# Substitutions in a minibinder against a putative aldolase

The target is a putative 4-hydroxy-4-methyl-2-oxoglutarate aldolase from Eubacteriales.

Target sequence: MTDKERLEIFQQVETGCVSDAMIHFGIGAWMKGILPADPEARIYGKASTAYFDIVTPPRECLTQYELIELCEEGEVMVWNADVDTQIMGGNIYQFAMDHGINGIVIQGHTRDYGEIQKAGGAVFSLGQAIGSSPTNFRATKETVNIPVAVGGVVVRPGDYIFGDIDGVMVIPYEHVDKVLEQALLYMEWEAKIEVAIKKGLNAQEMKKVYQEIRFIDEN

Starting binder: MIDLREILSDEDYERLEKALAKQKSESEKRILYRVFMKFAIGLRFLKGAPGASEALEMVIEMAES

Computed backbone of the complex, before any changes:
Amino acid sequence: MTDKERLEIFQQVETGCVSDAMIHFGIGAWMKGILPADPEARIYGKASTAYFDIVTPPRECLTQYELIELCEEGEVMVWNADVDTQIMGGNIYQFAMDHGINGIVIQGHTRDYGEIQKAGGAVFSLGQAIGSSPTNFRATKETVNIPVAVGGVVVRPGDYIFGDIDGVMVIPYEHVDKVLEQALLYMEWEAKIEVAIKKGLNAQEMKKVYQEIRFIDEN
Amino acid sequence: MIDLREILSDEDYERLEKALAKQKSESEKRILYRVFMKFAIGLRFLKGAPGASEALEMVIEMAES
């Protein structure tokens, strides 16, 4: 599949079906404590990673605006910026959305939830903080596009992020196509179950319908 | 995001609209549409998925139950 095709599937597929597909293959992980600013938000896309720390000369900081410019359209930014102060607010978020970013996942804190919610923004983090982080707490050229931890899960550059109010999943990039294909089979299966229930099938007949689940790795 | 006119013939599109119009409420129309859409996404990406006409028949049977 192309990246565009993967994103089209993510727009329609249910988080439960993707979770079930990852369980079926024994892969993937779910973030802990990473929650949406907007309970209606969905987030999906290829991860662009960065790690924030205190930066001292001669190393040069990247601003958050410079980090956004390093991302491709349709990507999800994944930041480890694990301090009690906020690293992102409404202005940075608006710049990201104008740049075509699908969402932001942060091991860290944000603010301006009202502005993010009005924009329909997909911002997932540890929560709110009003106080600003130091101006030298930043990523550098050496700390972008490296594996980072968010919600107790290591996210590699190019892994896929998928989530909503129920949680945020990390899908290994080498397995994303089979996970999505299996998730679509789970969606087909659920549709057949809904039809069977409406038709009034009994418990024994429902057992047969449940057995109709297909797996992409079966012959 | 899926345009049903891209995957259904004019005749099948009318059959779906007729089945939706028979529903007792807007809530039931949305449920029927949602179930059909679960089949429809598979038509583009799954091997061995039901055809658009087969999926429509299952949904019409649901609507008539």
């Amino acid at each position: 599949m192309t990246d565009k095709e993967r994103l089209e599937i993510f727009q329609q597929v249910e988080t439960g079906c993707v979770s079930d597909a990852m369980i079926h293959f024994g892969i993937g992980a779910w973030m802990k404590g990473i929650l949406p600013a907007d309970p209606e938000a969905r987030i999906y896309g290829k991860a662009s990673t960065a790690y924030f720390d205190i930066v001292t000369p001669p190393r040069e900081c990247l601003t958050q605006y410079e980090l956004i410019e390093l991302c491709e359209e349709g990507e999800v930014m994944v930041w480890n910026a694990d301090v009690d102060t906020q690293i992102m607010g409404g202005n940075i978020y608006q710049f990201a959305m104008d740049h075509g970013i699908n969402g932001i996942v942060i091991q860290g804190h944000t603010r301006d939830y009202g502005e993010i919610q009005k924009a329909g923004g997909a911002v997932f983090s540890l929560g709110q903080a009003i106080g600003s982080s130091p101006t030298n707490f930043r990523a550098t050229k050496e700390t972008v596009n490296i594996p980072v931890a968010v919600g107790g899960v290591v996210v590699r550059p190019g892994d896929y992020i998928f989530g909503d109010i129920d949680g945020v999943m990390v899908i290994p990039y080498e397995h994303v196509d089979k996970v999505l294909e299996q998730a679509l089979l789970y969606m087909e299966w659920e549709a057949k179950i809904e039809v069977a229930i409406k038709k009034g099938l009994n418990a024994q007949e429902m057992k047969k319908v449940y057995q109709e689940i297909r797996f992409i790795d079966e012959n | 995001m899926i345009d049903l006119r891209e995957i259904l013939s004019d005749e099948d599109y009318e059959r779906l609209e007729k089945a939706l119009a028979k529903q007792k409420s807007e809530s039931e129309k949305r449920i029927l549409y949602r179930v059909f859409m679960k089949f429809a996404i598979g038509l583009r990406f799954l091997k061995g998925a039901p055809g658009a006409s087969e999926a429509l028949e299952m949904v019409i049977e649901m609507a008539e139950s």

All structures and effects on binding are computed estimates, and none has been tested by experiment.

## Helix 2 and the loop that follows it

The first candidate carries V35W, in helix 2 of the binder, where valine rests against target A191 and E194. The predicted verdict is a loss, and the starting binder remains the working design. The variant cannot be placed on the target with confidence, so its contacts are unknown. An indole is plausibly too large for a site this close to the target helix.

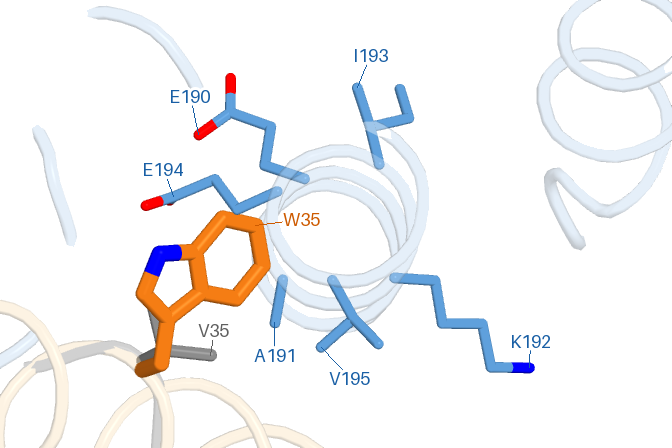
V35W laid onto the earlier pose, with the old side chain in gray, the new one in orange and target residues E190 to V195 in blue. Here and below, any dashes link polar atoms that lie close in one sampled model; the text follows the consensus of the predictions, so the two can differ.

P50K replaces a loop proline that lies against target E188. It yields a binder predicted to grip the target less firmly than the working design, and it is dropped. Again no reliable pose emerges. Lysine might seem a natural partner for E188, but the target's K192 lies a helical turn away and may repel it.

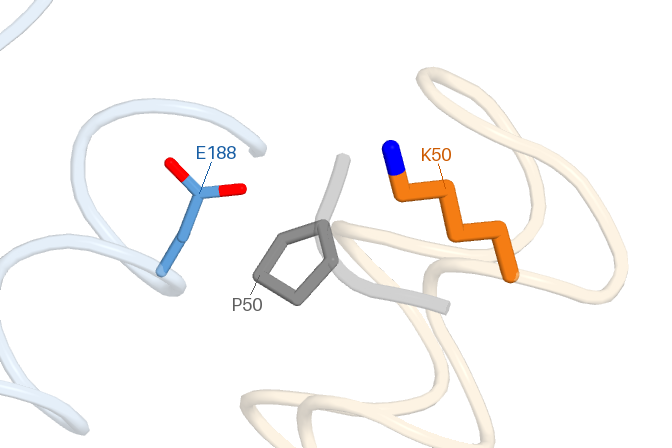
P50K laid onto the earlier pose, beside target E188.

F45W enlarges a helix 2 ring that contacts target E5, I9 and L184. When it is introduced, the modeled complex is about as tight as before, so phenylalanine stays. Tryptophan keeps all three partners and reaches the target's M1, while binder I2 meets target Q12. The site appears to have room for a larger ring without rewarding it.

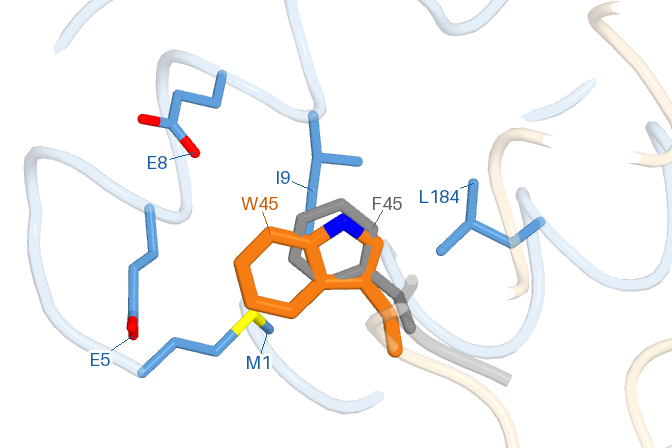
F45W with target M1, E5, E8, I9 and L184.

G48D adds a side chain where a loop glycine only grazes target R214. Given this substitution, the candidate is expected to surpass the working design in binding, and it takes its place. D48 forms a salt bridge with R214, together with a hydrogen bond involving the backbone. Pairing a carboxylate with the previously little-used arginine is the likely source of the gain.

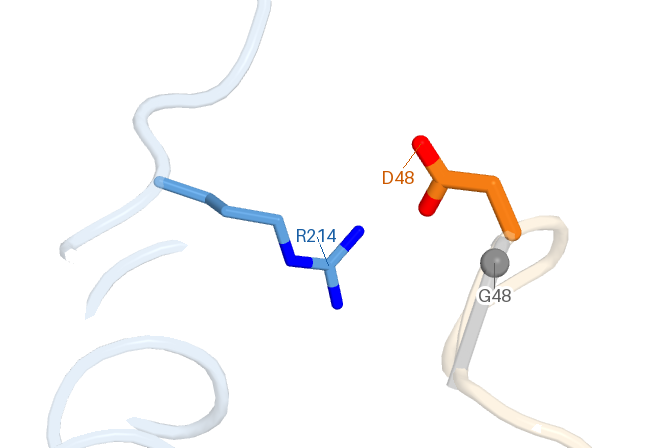
G48D with target R214.

I31Q+F45Y alters two helix 2 positions. I31 has no lasting contact with the target, whereas F45 sits against target E5, I9 and L184. The predicted verdict is a gain, and both substitutions are carried forward. Q31 also makes no steady contact. Y45 stays on E5 and I9, leaves L184 and hydrogen-bonds to target E8. Elsewhere, binder I2 meets target Q12, and D48 loses its salt bridge to R214. A ring with a hydroxyl plausibly suits this mix of nonpolar and acidic neighbors, but the gain cannot be assigned to either substitution alone.

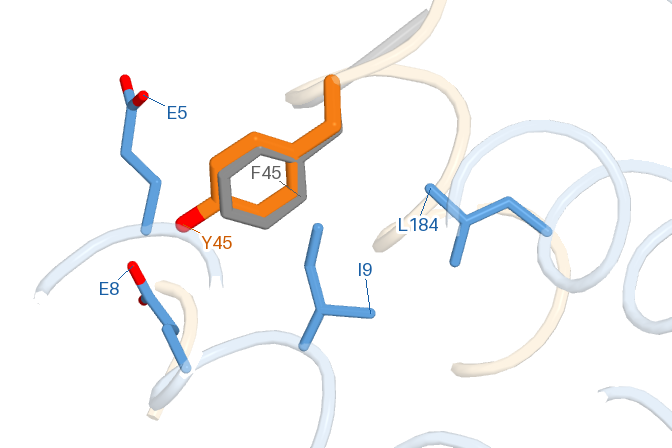
F45Y with target E5, E8, I9 and L184.

Y45A removes that ring from target E5 and I9, along with the hydrogen bond to E8. The resulting binder is predicted to hold the target far less firmly, and tyrosine is retained. Alanine only brushes target L184. Three other binder contacts disappear: I2 with target Q12, K38 with E190, and L46 with L184. Since phenylalanine, tryptophan and tyrosine are all accommodated, a large ring here probably both covers the target surface and steadies nearby contacts.

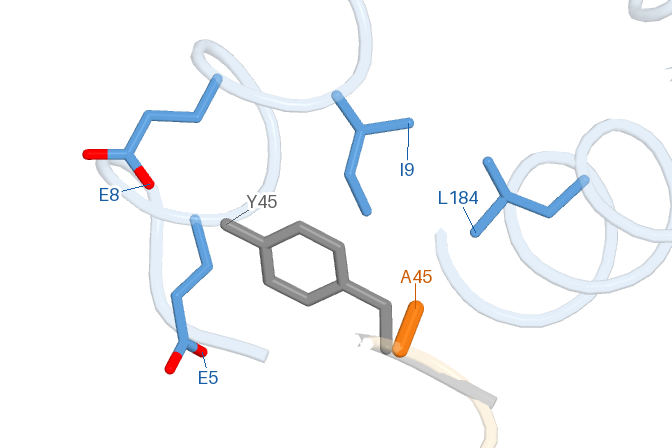
Y45A with target E5, E8, I9 and L184.

I41L exchanges one isomer for another in helix 2, where isoleucine touches target I9, Q12 and L184. With leucine in place, the modeled complex is tighter, and this candidate becomes the working design. L41 keeps Q12 and L184 but gives up I9, and the binder's M1 now contacts Q12. These shifts do not clearly explain the gain. Leucine's different branching may fit better, and it generally favors a helix more than isoleucine does.

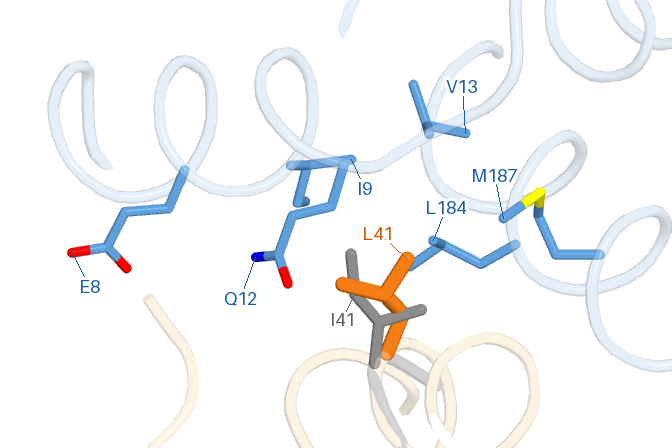
I41L with target E8, I9, Q12, V13, L184 and M187.

P50E puts an acid in place of the loop proline that rests on target E188. The candidate is expected to bind better than the working design, and it is adopted. E50 lies along target E188 and K192 and forms a salt bridge with the lysine. Binder D48 regains its bridge to R214, while K38 loses one to E190. The new ion pair apparently outweighs the cost of approaching E188, which has the same charge. Together with P50K, this suggests that K192 determines which charge suits the position.

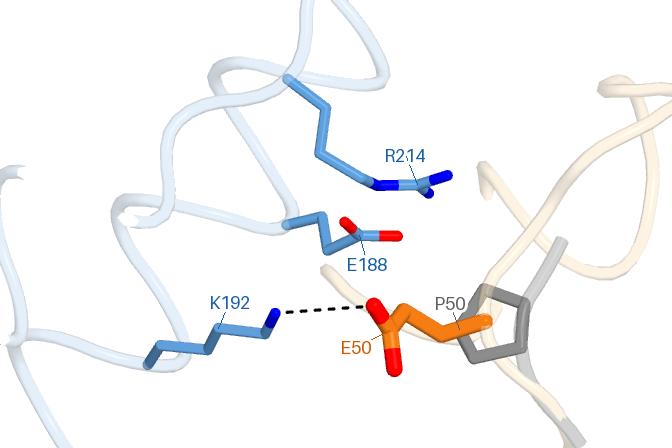
P50E with target E188, K192 and R214.

## The chain ends and helix 3

S65L changes the binder's last residue, a serine lying against target K198 and K199. The predicted verdict is a loss, so serine stays. Leucine touches the same two lysines. Binder K38 gains a salt bridge to target E190 and E61 settles against K199, but the D48 bridge to R214 and the contact of M58 with V195 are lost. A greasy side chain may be poorly suited to an exposed chain end between charged groups.

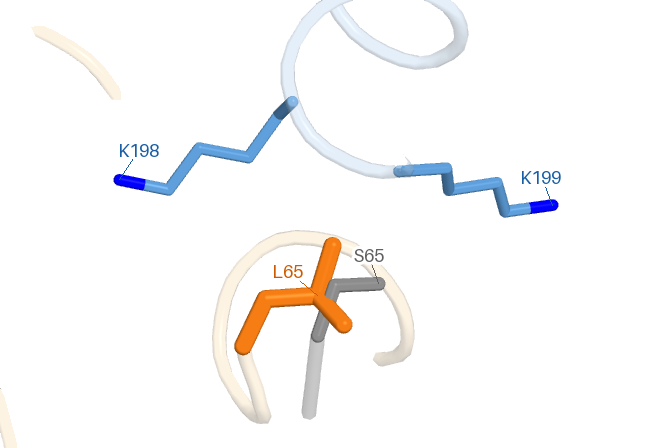
S65L with target K198 and K199.

I7V+S65L combines the same replacement of the serine on target K198 and K199 with a smaller side chain at I7, a loop residue with no persistent target contact. The pair yields a binder predicted to grip less firmly than the working design, and neither substitution is kept. V7 makes no steady contact, L65 remains on both lysines, and binder E61 again settles against K199. The outcome resembles that of S65L alone, with no sign of rescue by valine.

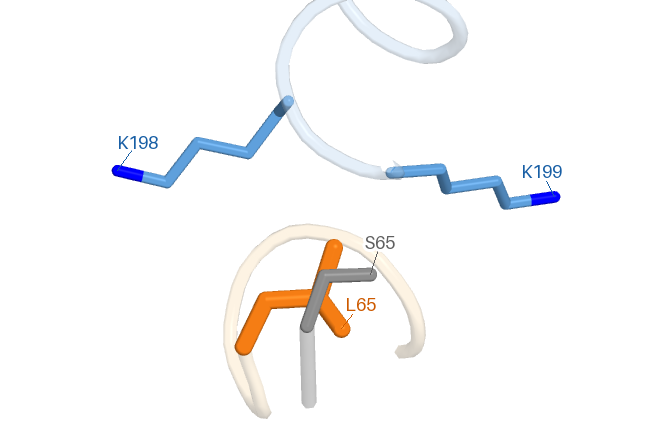
S65L, from the I7V+S65L candidate, with target K198 and K199.

S53I affects a helix 3 serine that does not regularly touch the target. When it is introduced, the modeled complex is much weaker, and the working design stands. I53 has no steady target contact either, and binder V35 loses its contact with target A191. That alone hardly explains so large a drop. A bulky, β-branched residue may disturb the start of helix 3 or its packing within the binder.

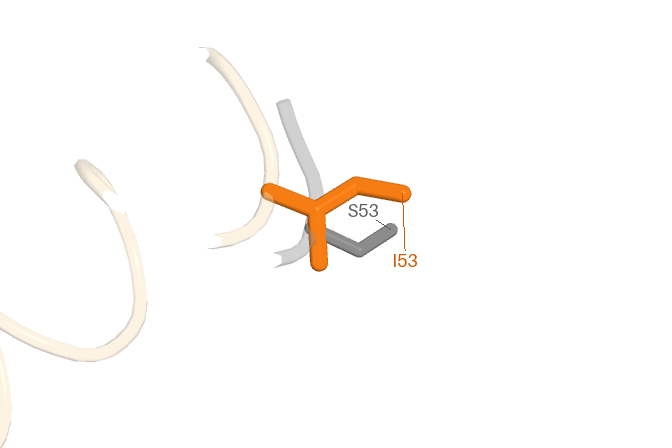
S53I, with no target residue near enough to be drawn.

## The middle of helix 2

K38V shortens a lysine that forms salt bridges with target E14 and E194 and lies across M187 and A191. The candidate is expected to fall far short of the working design in binding, and it is set aside. Valine keeps only M187, and the binder shifts on the target. Binder I2 and R44 now engage target E8, and M37 reaches Q12. In exchange, binder M1 leaves Q12, V35 leaves E194, and E61 loses its salt bridge to K199. Lysine probably anchors the pose by combining a nonpolar stem with a charged tip that links two separate stretches of the target.

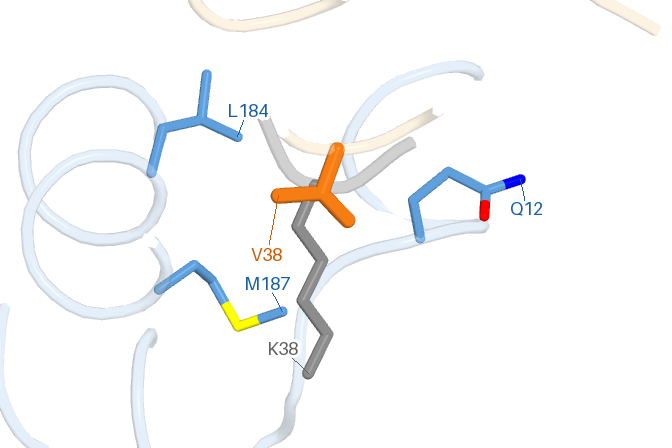
K38V, with the old binder laid onto the new pose, near target Q12, L184 and M187.

## The connecting loop and helix 3

G51A adds a methyl group to a loop glycine that has no consistent target contact. The predicted verdict is a large loss, and glycine is kept. A51 likewise makes no steady contact, and the only difference at the interface is a new salt bridge from binder K38 to target E190, which does not account for the result. The turn into helix 3 may need a backbone geometry that glycine adopts most easily.

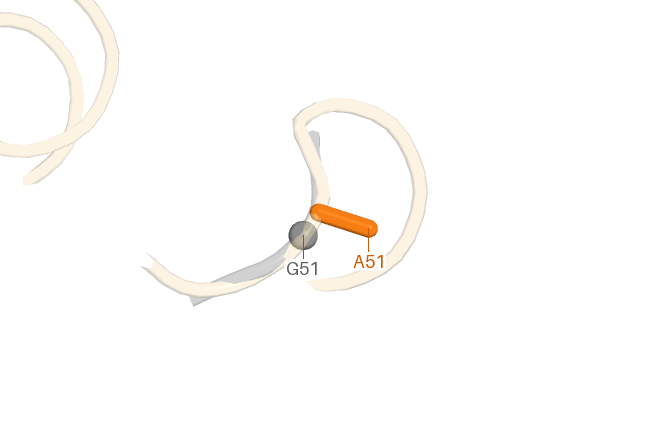
G51A, with no target residue within drawing range.

A49S adds a hydroxyl to a loop alanine that just skims target R214. It yields a binder predicted to grip about as firmly as the working design, which is left unchanged. S49 has no lasting target contact, suggesting that the faint touch of alanine contributes little.

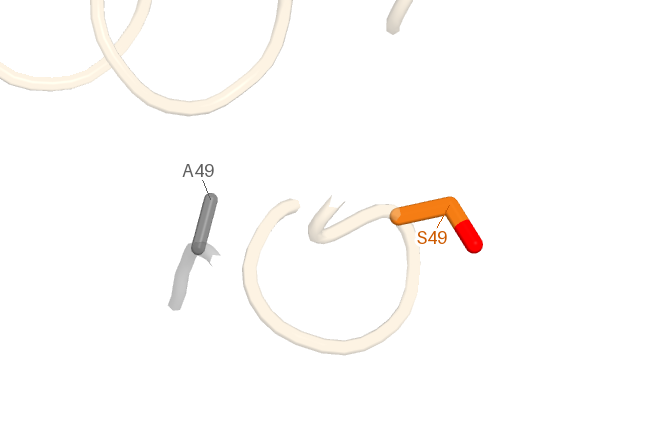
A49S, with the old binder laid onto the new pose and no target residue close enough to show.

E57N+S65L neutralizes a helix 3 glutamate that lacks steady target contacts and replaces the terminal serine beside target K198 and K199. With both introduced, the modeled complex is weaker, and the pair is discarded. N57 finds no regular partner, L65 touches the same lysines, and binder M1 loses target Q12. All three candidates carrying S65L fare worse, so leucine is the likelier cause, although E57N is not examined alone.

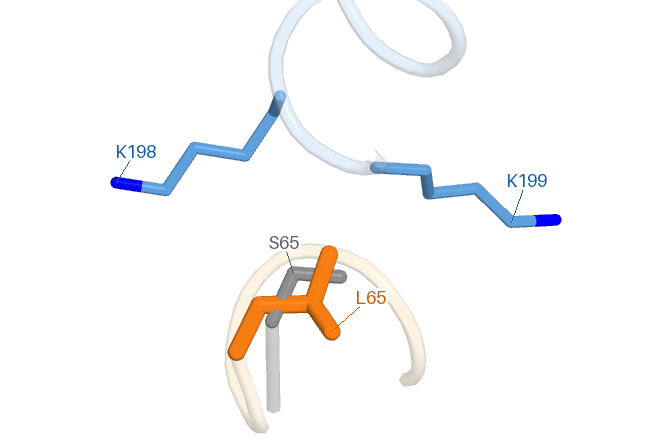
S65L, from the E57N+S65L candidate, with target K198 and K199.

A49V puts a branched side chain in place of the loop alanine at the edge of target R214. The candidate is expected to roughly equal the working design in binding, and alanine remains. Like serine, valine makes no steady target contact. The position seems indifferent to modest changes in size and polarity.

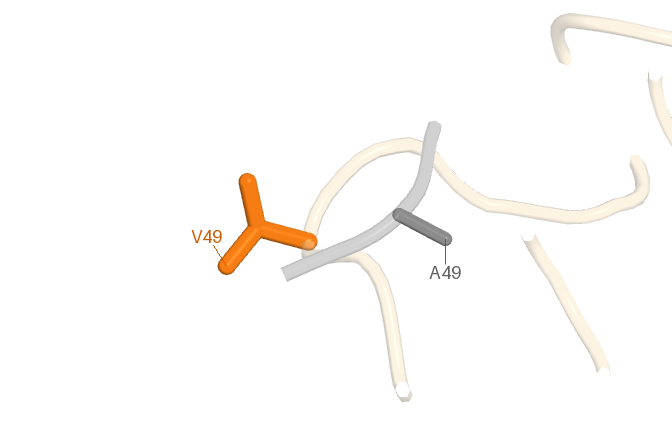
A49V, with the old binder laid onto the new pose and no target residue close enough to be drawn.

L46F+D48N changes two loop residues. L46 lies on target E181, L184 and L185, and D48 holds R214 through a salt bridge and a backbone hydrogen bond. The predicted verdict is neutral, and the pair is not adopted. F46 keeps the same three partners, while N48 no longer engages the target. Binder R44 forms a salt bridge with target E8. Y45 leaves E5, E8 and I9 to contact the target's M1 and hydrogen-bond to E181. These new contacts may offset the lost ones, but the effects of the two substitutions cannot be separated.

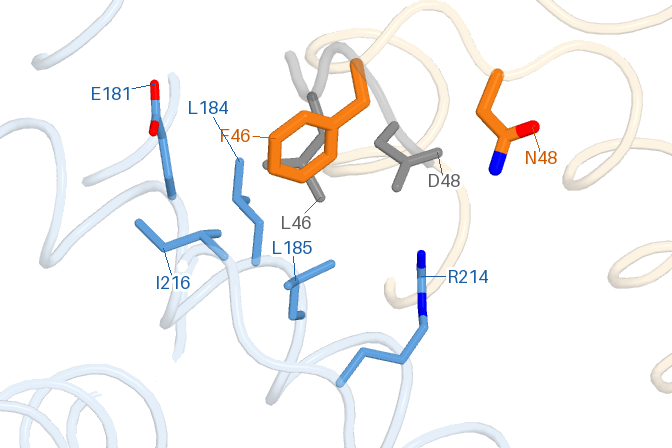
L46F+D48N with target E181, L184, L185, R214 and I216.

## The resulting interface

The best design carries I31Q+I41L+F45Y+G48D+P50E. It is predicted to bind far better than the starting binder, and its interface is modeled with confidence.

Final binder: MIDLREILSDEDYERLEKALAKQKSESEKRQLYRVFMKFALGLRYLKDAEGASEALEMVIEMAES

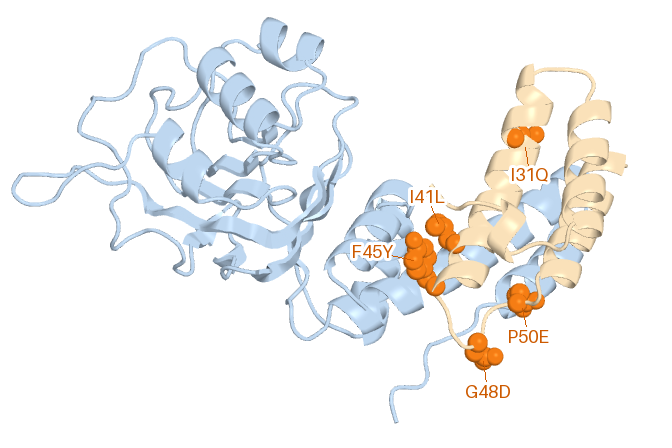
The final complex, with the target in pale blue, the binder in pale orange and the side chains that differ from the start as orange spheres.

The predictions favor a binder whose helix 2 lays nonpolar side chains across the target's helices. At binder position 35 they favor a compact valine against target A191 and E194, and at 41 a leucine against Q12 and L184. Position 45 calls for a large aromatic ring on target E5 and I9, with tyrosine also able to hydrogen-bond to E8. Binder L46 covers target E181, L184 and L185, and F39, M58 and M62 extend the packing from target E188 to K198, although those three are never varied.

The favored charges complement the target's own. A long, basic residue at binder position 38 bridges target E14 and E194, while acids at 48 and 50 pair with R214 and K192. The unvaried binder E61 pairs with target K199. The acid at 48 may be replaceable, since a candidate with asparagine there and phenylalanine at 46 is predicted to bind about as well.

The models disfavor tryptophan at binder position 35, lysine at 50 and leucine at 65, and they strongly disfavor valine at 38 and alanine at 45. They also favor leaving binder G51 and S53 alone: neither steadily touches the target, yet enlarging either brings a large predicted loss, possibly by altering the shape of the binder itself.